# Substitutions in a minibinder against a putative pterin-4-alpha-carbinolamine dehydratase

The target was a putative pterin-4-alpha-carbinolamine dehydratase from Gammaproteobacteria.

Target sequence: MKLNREVVMVPMSRIHHVSYTSRTTMTDSTPAFDTFIRGLIKEPLTTELLDTAIMALEGWQRDSTEGIDCLAATFSFEDFNACMTFAERIAVLADEYDHHPELVIRYGKVTVRWWTHTAGGIAANDVFMATQTSQLTT

Starting binder sequence: NLPVEVEIDPEEITLEPGQSTIVDITITIPGVTEDSFLAVFFEDDKIIIRVDDFVLIINLKDVPGVTDVLLLGIQVDPENDSVRFRFLFHNSQ

In silico complex, binder last:
């Protein structure tokens, strides 16, 4: 069976039945950020779905330190300055999506940990941020 | 005048219980950059993808077995006027 590929050039005024929880009465809430953070993104992933997602995330592993499940990966660089540059790129990424990791910077290594406090562990947005983090190295 | 192009890889999927697959949806649209408006909505049995004024709708009822969809990532490639939306499709039944 084929995926339905409805290719539509549509002005936003013609998109029907899009459930949008408006945050326009609050701070800036672009639809892209709201979409990634709301719905499935902030709830904890089931163990089955998380295990599947980790298999897709080459280089990331579950890290259950201090009773909280996190997605963790360690990246290697030639020297400490290269580590700081990578960390700065992560900071830009984190601010863009308003979701921030733990960073541990050592000589030649940066360990990155993602989790969602309100989920008490790993949510869909952490998988997304892990992928975006890895893309910074390519 | 270059049209918008959509590539979906793979184009056909059936998920057996416990099976997963990665689905890449690449939209080639002239002038796309990291500053372009990008959105993904999950509503009912649909994935709604927006790139600026362009909207693509994927009906999950046409994907036998899918019960869960995660957005894994978005990658913008301005040199090729493209953006890739990477999803994980899963059957948890």

All structures and effects on binding described here were computed by a structure prediction model, and none was measured in an experiment.

1. E12S came out level in the prediction with the starting design, which remained the baseline. The binder's loop residue E12 had rested against target M1 and K2, whereas serine found no lasting partner and the pose shifted. This contact with the target's N-terminus appeared to be dispensable.

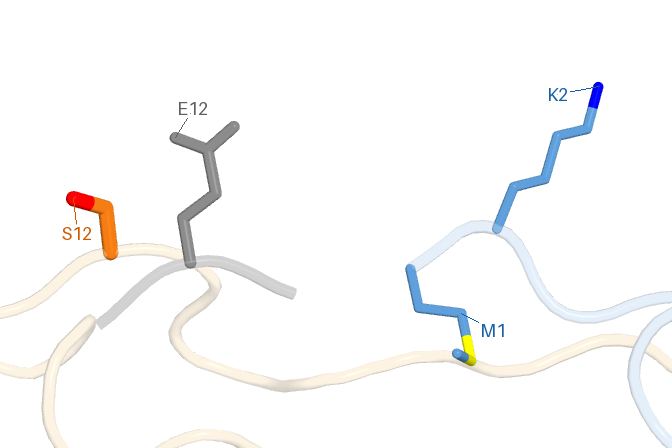
E12S with target M1 and K2, showing the old side chain in gray, the new one in orange and target residues in blue. In every panel, a dashed line is a polar contact in that particular model; the text goes by what most predictions agree on, which may be fewer bonds.

2. E12R/L70Q fell far behind in the prediction and was dropped. Binder E12 had touched target M1 and K2, and L70, on strand 6, had sat against target L45, L49 and A124. The variant could not be placed reliably, so its contacts were unknown. A polar amide on that hydrophobic patch was the likelier cause, although neither substitution was tested alone.

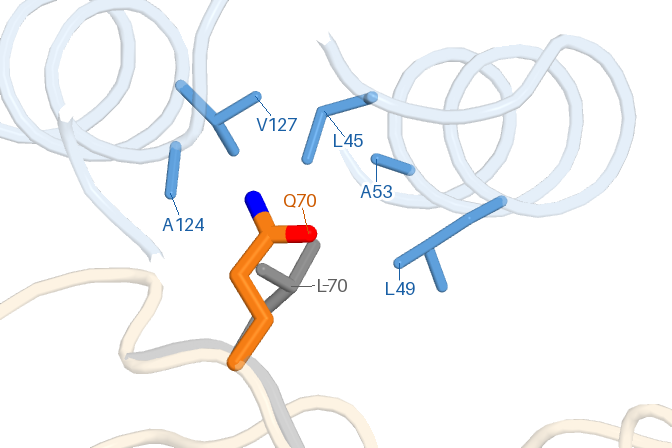
L70Q, with the variant laid onto the earlier design's pose, beside target L45, L49, A53, A124 and V127.

3. A39G/V55E came out ahead in the prediction and became the baseline. Binder position 39, on strand 3, had no stable target contact as alanine or glycine. On strand 5, V55 had formed a backbone hydrogen bond with target V8 and leaned on target I15, while E55 only grazed target E6, V7 and V8 in a shifted pose. These contacts did not explain the gain, and neither substitution could be credited separately.

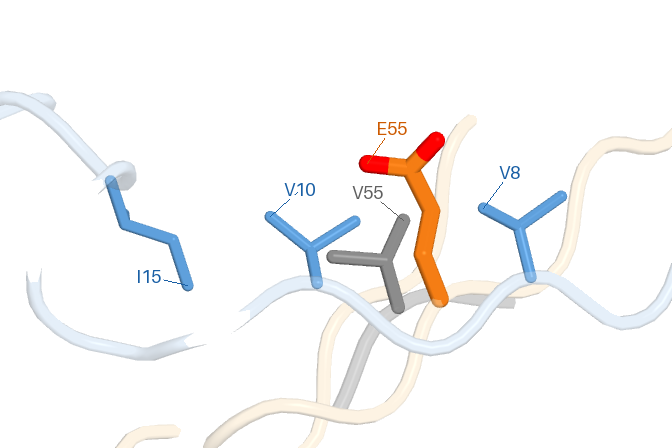
V55E with target V8, V10 and I15.

4. L72Q landed far behind the new baseline in the prediction and was discarded. The pose moved, but this strand 6 residue kept its backbone hydrogen bond to target T131, so the cost presumably came from the side chain. The nearby target residues A53, A56, L57 and V127 are nonpolar and would offer a glutamine little in return for the water it shed.

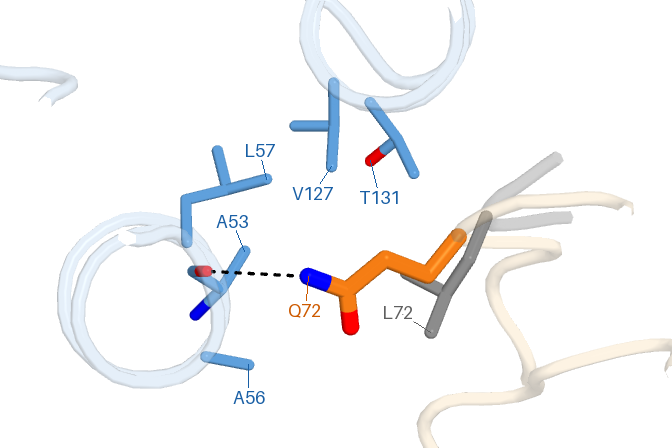
L72Q with target A53, A56, L57, V127 and T131.

5. I13R finished about even in the prediction and was not kept. Binder I13 had shared a backbone hydrogen bond with target M1 in the starting design, but had no persistent contact in the current baseline, and arginine made none either. The pose shifted and binder F37 met target M26, with no evident benefit.

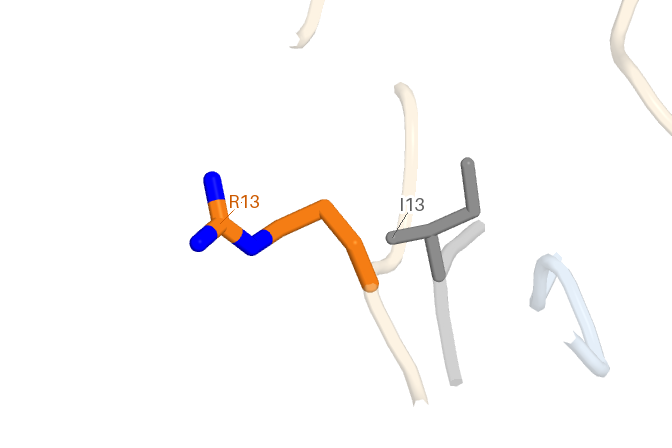
I13R, with the old binder laid onto the new pose and no target residue close enough to be drawn.

6. With D53E/L56I, the prediction was essentially unchanged, and the baseline stood. Neither the binder's loop position 53 nor its strand 5 position 56 engaged the target consistently before or after, though the pose moved. Both substitutions were conservative, one lengthening an acid and the other moving a hydrocarbon branch, which fitted the neutral result.

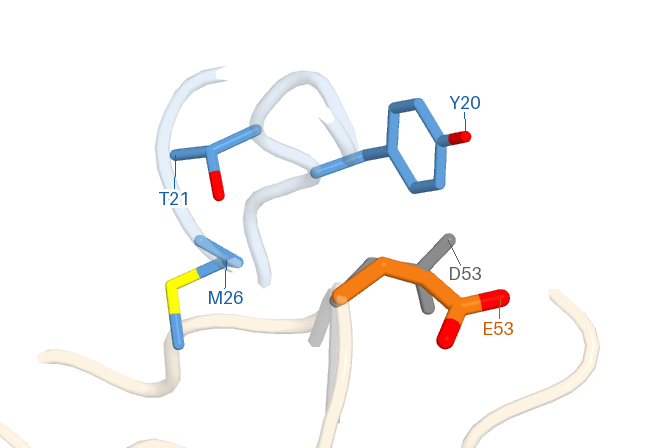
D53E, with the old binder laid onto the new pose, beside target Y20, T21 and M26.

7. F41A tied with the baseline in the prediction and was set aside. On binder strand 3, F41 had brushed target V18, S19 and F33, and alanine retained only the light touch on F33. As the pose shifted, binder L70 exchanged target L49 for V127. The aromatic ring seemed to contribute little in this arrangement.

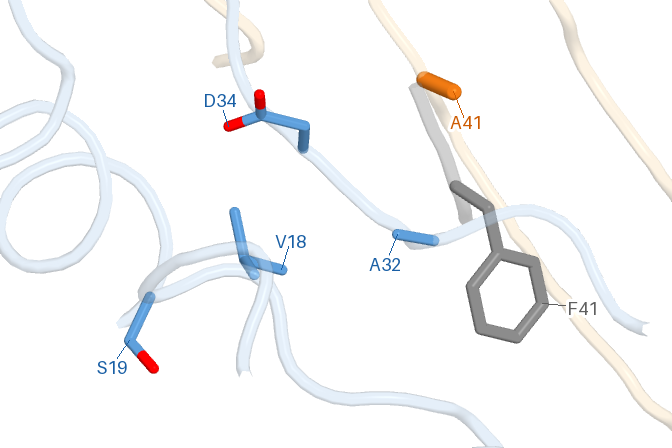
F41A with target V18, S19, A32 and D34.

8. L72V/I74M came out far behind in the prediction and was rejected. Binder V72 preserved the backbone hydrogen bond to target T131 and added contact with target V127. M74 still lay against target F128, but in the altered pose it lacked the backbone hydrogen bonds that I74 had made to target Q132 and Q135. Both replacements were hydrophobic, suggesting that side-chain shape also mattered for seating strand 6, though their effects could not be separated.

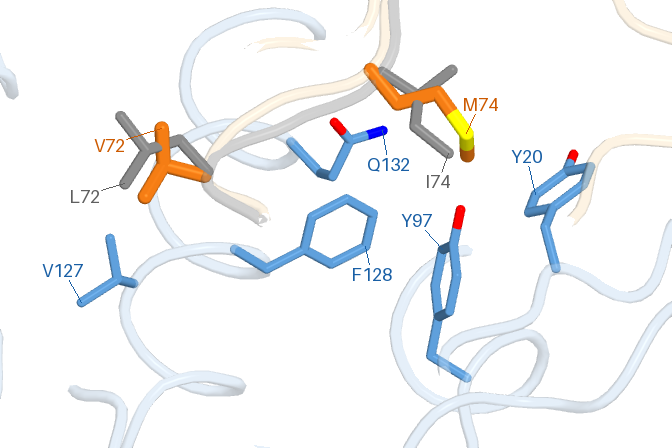
L72V/I74M, with the old binder laid onto the new pose, beside target Y20, Y97, V127, F128 and Q132.

9. L56R was neither ahead nor behind in the prediction, leaving the baseline in place. The binder adopted a different pose, yet neither leucine nor arginine at this strand 5 position held a target contact. Together with the earlier variant containing L56I, this suggested a tolerant site.

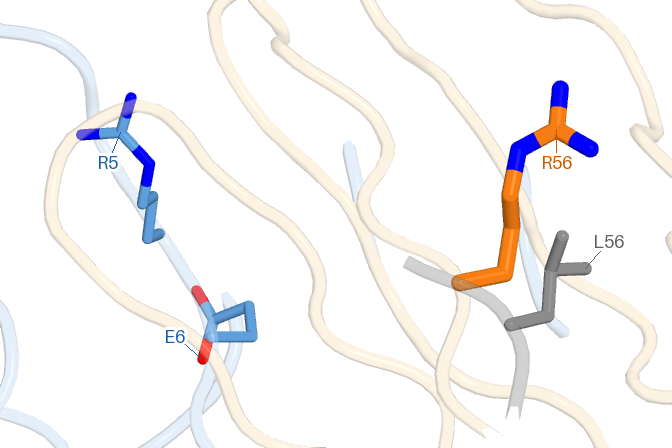
L56R with target R5 and E6.

10. L38K moved ahead in the prediction and joined A39G/V55E in the baseline. On binder strand 3, L38 had had no regular partner, and lysine only skimmed target T35 and F36. Larger changes accompanied the shift in pose: binder F37 settled against target F36, and binder V40 formed backbone hydrogen bonds with target F36 and R38, while binder Q75 left target Q135. The lysine may have helped indirectly, by favoring an alignment in which strand 3 paired with this target loop.

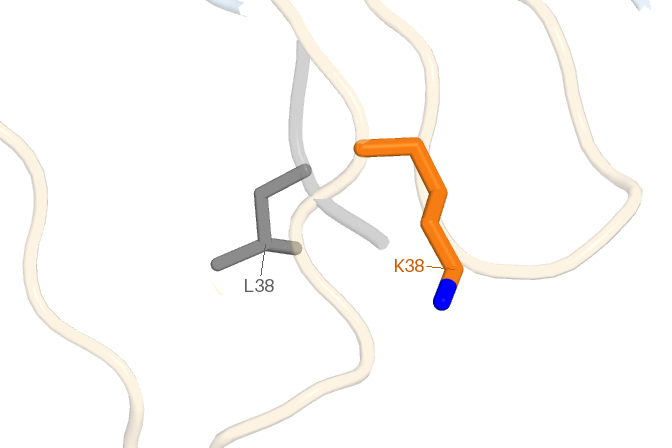
L38K, with the old binder laid onto the new pose and no target residue near enough to be drawn.

11. T14P kept pace with that baseline in the prediction and was not adopted. Threonine in this binder loop had lightly touched target M1, and after a shift in pose proline lightly touched target V7 and V8. Proline restricts the backbone and removes an amide hydrogen, but the loop apparently accommodated both changes.

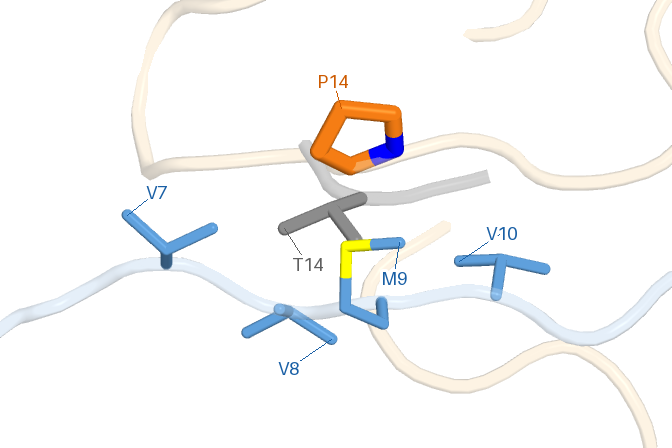
T14P, with the old binder laid onto the new pose, beside target V7, V8, M9 and V10.

12. F37H/L71Q came out behind in the prediction and was not carried forward. Histidine lost the contact that binder F37 had made with target F36. On strand 6, L71 had bridged target I37 and F128, whereas glutamine reached only F128. The pose moved, and although binder Q75 regained target Q135, binder V40 lost its backbone bonds to target F36 and R38, and binder F41 parted from target R38. The more polar side chains probably loosened the hydrophobic support for the strand pairing, with the share of each unresolved.

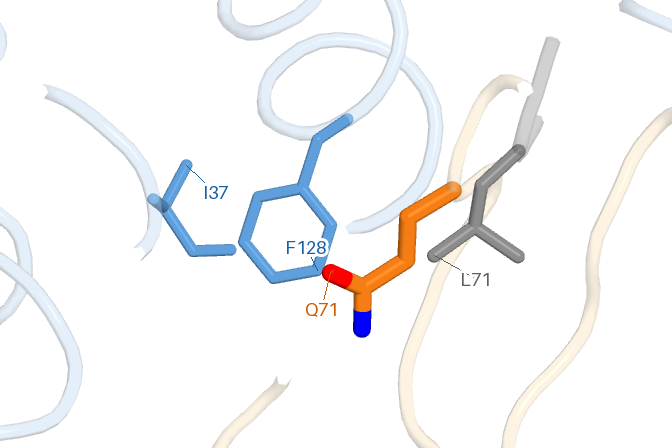
L71Q with target I37 and F128.

13. F41E pulled ahead in the prediction and was added to the baseline. Both phenylalanine and glutamate at this strand 3 position lay against target R38, so the partner stayed the same while the chemistry changed. A negative carboxylate beside a positive arginine was a plausible reason, although no salt bridge was established. The neutral F41A result was compatible with this reading, but came from an earlier pose with different neighbors.

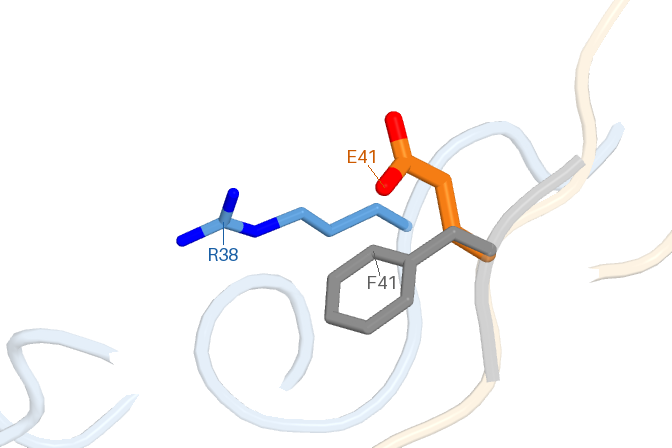
F41E, with the old binder laid onto the new pose, beside target R38.

14. I13V drew level in the prediction, and the baseline kept its isoleucine. I13 had made no sustained contact from its binder loop, while the smaller valine nestled against target L3. This added hydrophobic contact near the target's N-terminus brought no discernible advantage.

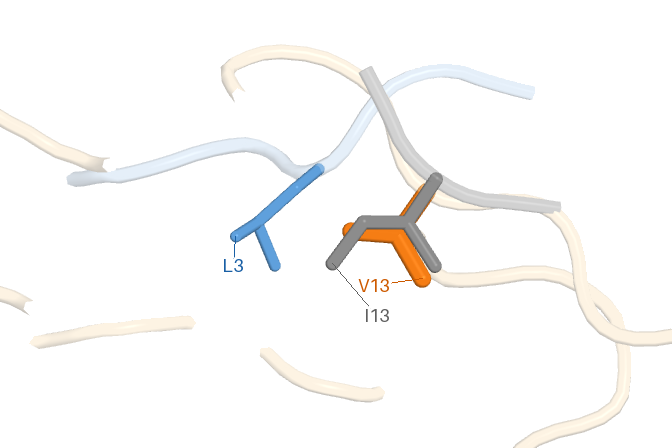
I13V, with the old binder laid onto the new pose, beside target L3.

15. T14A/K46E made no real difference in the prediction and was left out. The pose shifted, but the binder's loop position 14 and strand 4 position 46 lacked stable target contacts in both designs. Even a charge reversal was tolerated at 46, presumably because it lay outside the interface.

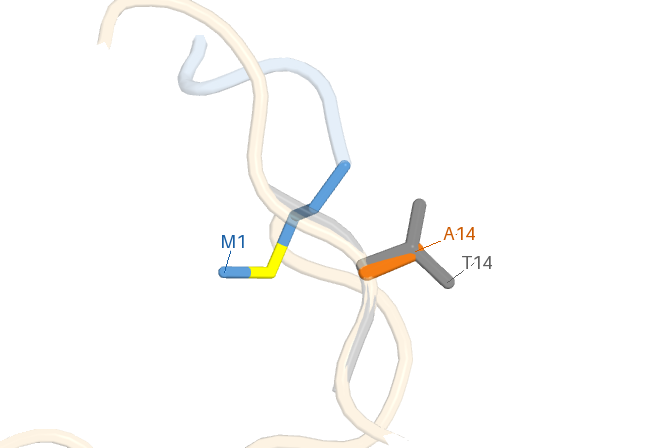
T14A, with the old binder laid onto the new pose, beside target M1.

16. I13V/T14A matched the baseline in the prediction and did not replace it. Neither original binder residue had a firm target contact. V13 now just reached target M1, and A14 stayed unengaged. Valine's earlier contact with target L3 did not recur, suggesting that this loop had no fixed seat on the target.

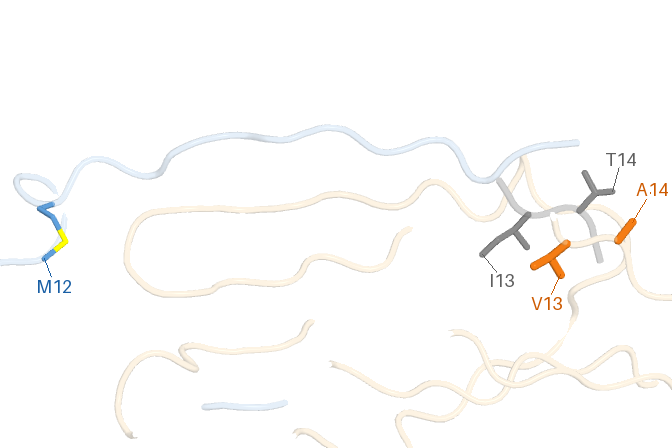
I13V/T14A with target M12.

17. K38G ended behind in the prediction, so the baseline retained lysine. In place of lysine's glancing contacts with target T35 and F36, glycine formed backbone hydrogen bonds with target D34 and F36. In the shifted pose, binder S36 also met target F33 and bonded to the backbone of target D34, which binder F37 now touched too. The added contacts did not account for the loss. One possibility was that glycine's flexibility made strand 3 less stable at this position.

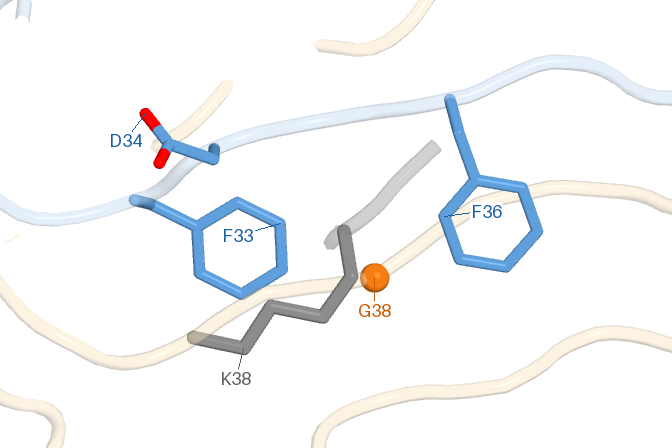
K38G with target F33, D34 and F36.

The best design overall was variant 13, which carried L38K/A39G/F41E/V55E. It came out far ahead of the starting design in the prediction, and its interface was modelled with confidence.

Final binder sequence: NLPVEVEIDPEEITLEPGQSTIVDITITIPGVTEDSFKGVEFEDDKIIIRVDDFELIINLKDVPGVTDVLLLGIQVDPENDSVRFRFLFHNSQ

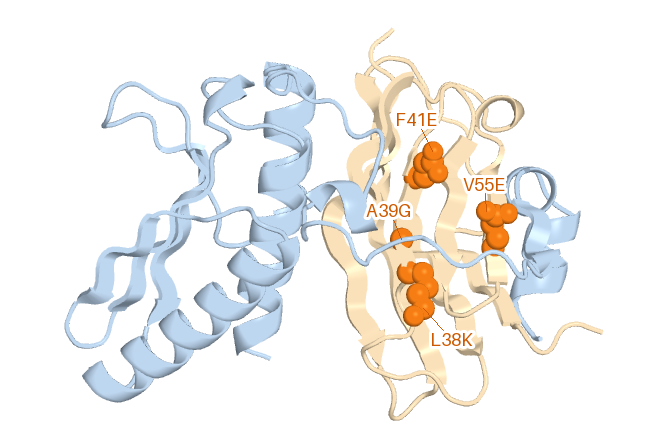
The whole final complex, with the target in pale blue, the binder in pale orange and the side chains that differ from the start as orange spheres.

Against this target, the predictions favored a hydrophobic strand 6 laid across the helices. Binder L70 sat on target L45, L49 and A124, and binder L71 spanned target I37 and F128. Binder L72 made a backbone hydrogen bond to target T131, while binder I74 touched target F128 and bonded through its backbone to target Q132 and Q135. Around this core, binder S20, I22 and L88 covered target T52, A53 and A56, binder D68 and H90 met target L49, and H90 hydrogen-bonded to target E48. These surrounding positions were never varied, so their preferences remained untested.

The predictions also favored pairing binder strand 3 with the target's F36 to L40 stretch, through the backbones of binder V40 and F42. The preferred arrangement had binder F37 against target F36, binder F42 against target G39 and L40, lysine at binder position 38, and an acidic side chain at 41 beside target R38. Changes at binder positions 13, 14, 46, 53 and 56 made little difference.

For predicted binding, the substitutions to avoid were glutamine at binder position 72 and glycine at 38. On the evidence of paired substitutions only, it also looked safer to avoid polar residues at 37, 70 and 71 and reshaped hydrophobic residues at 72 and 74. The favored binder kept leucine at 70, 71 and 72 and isoleucine at 74.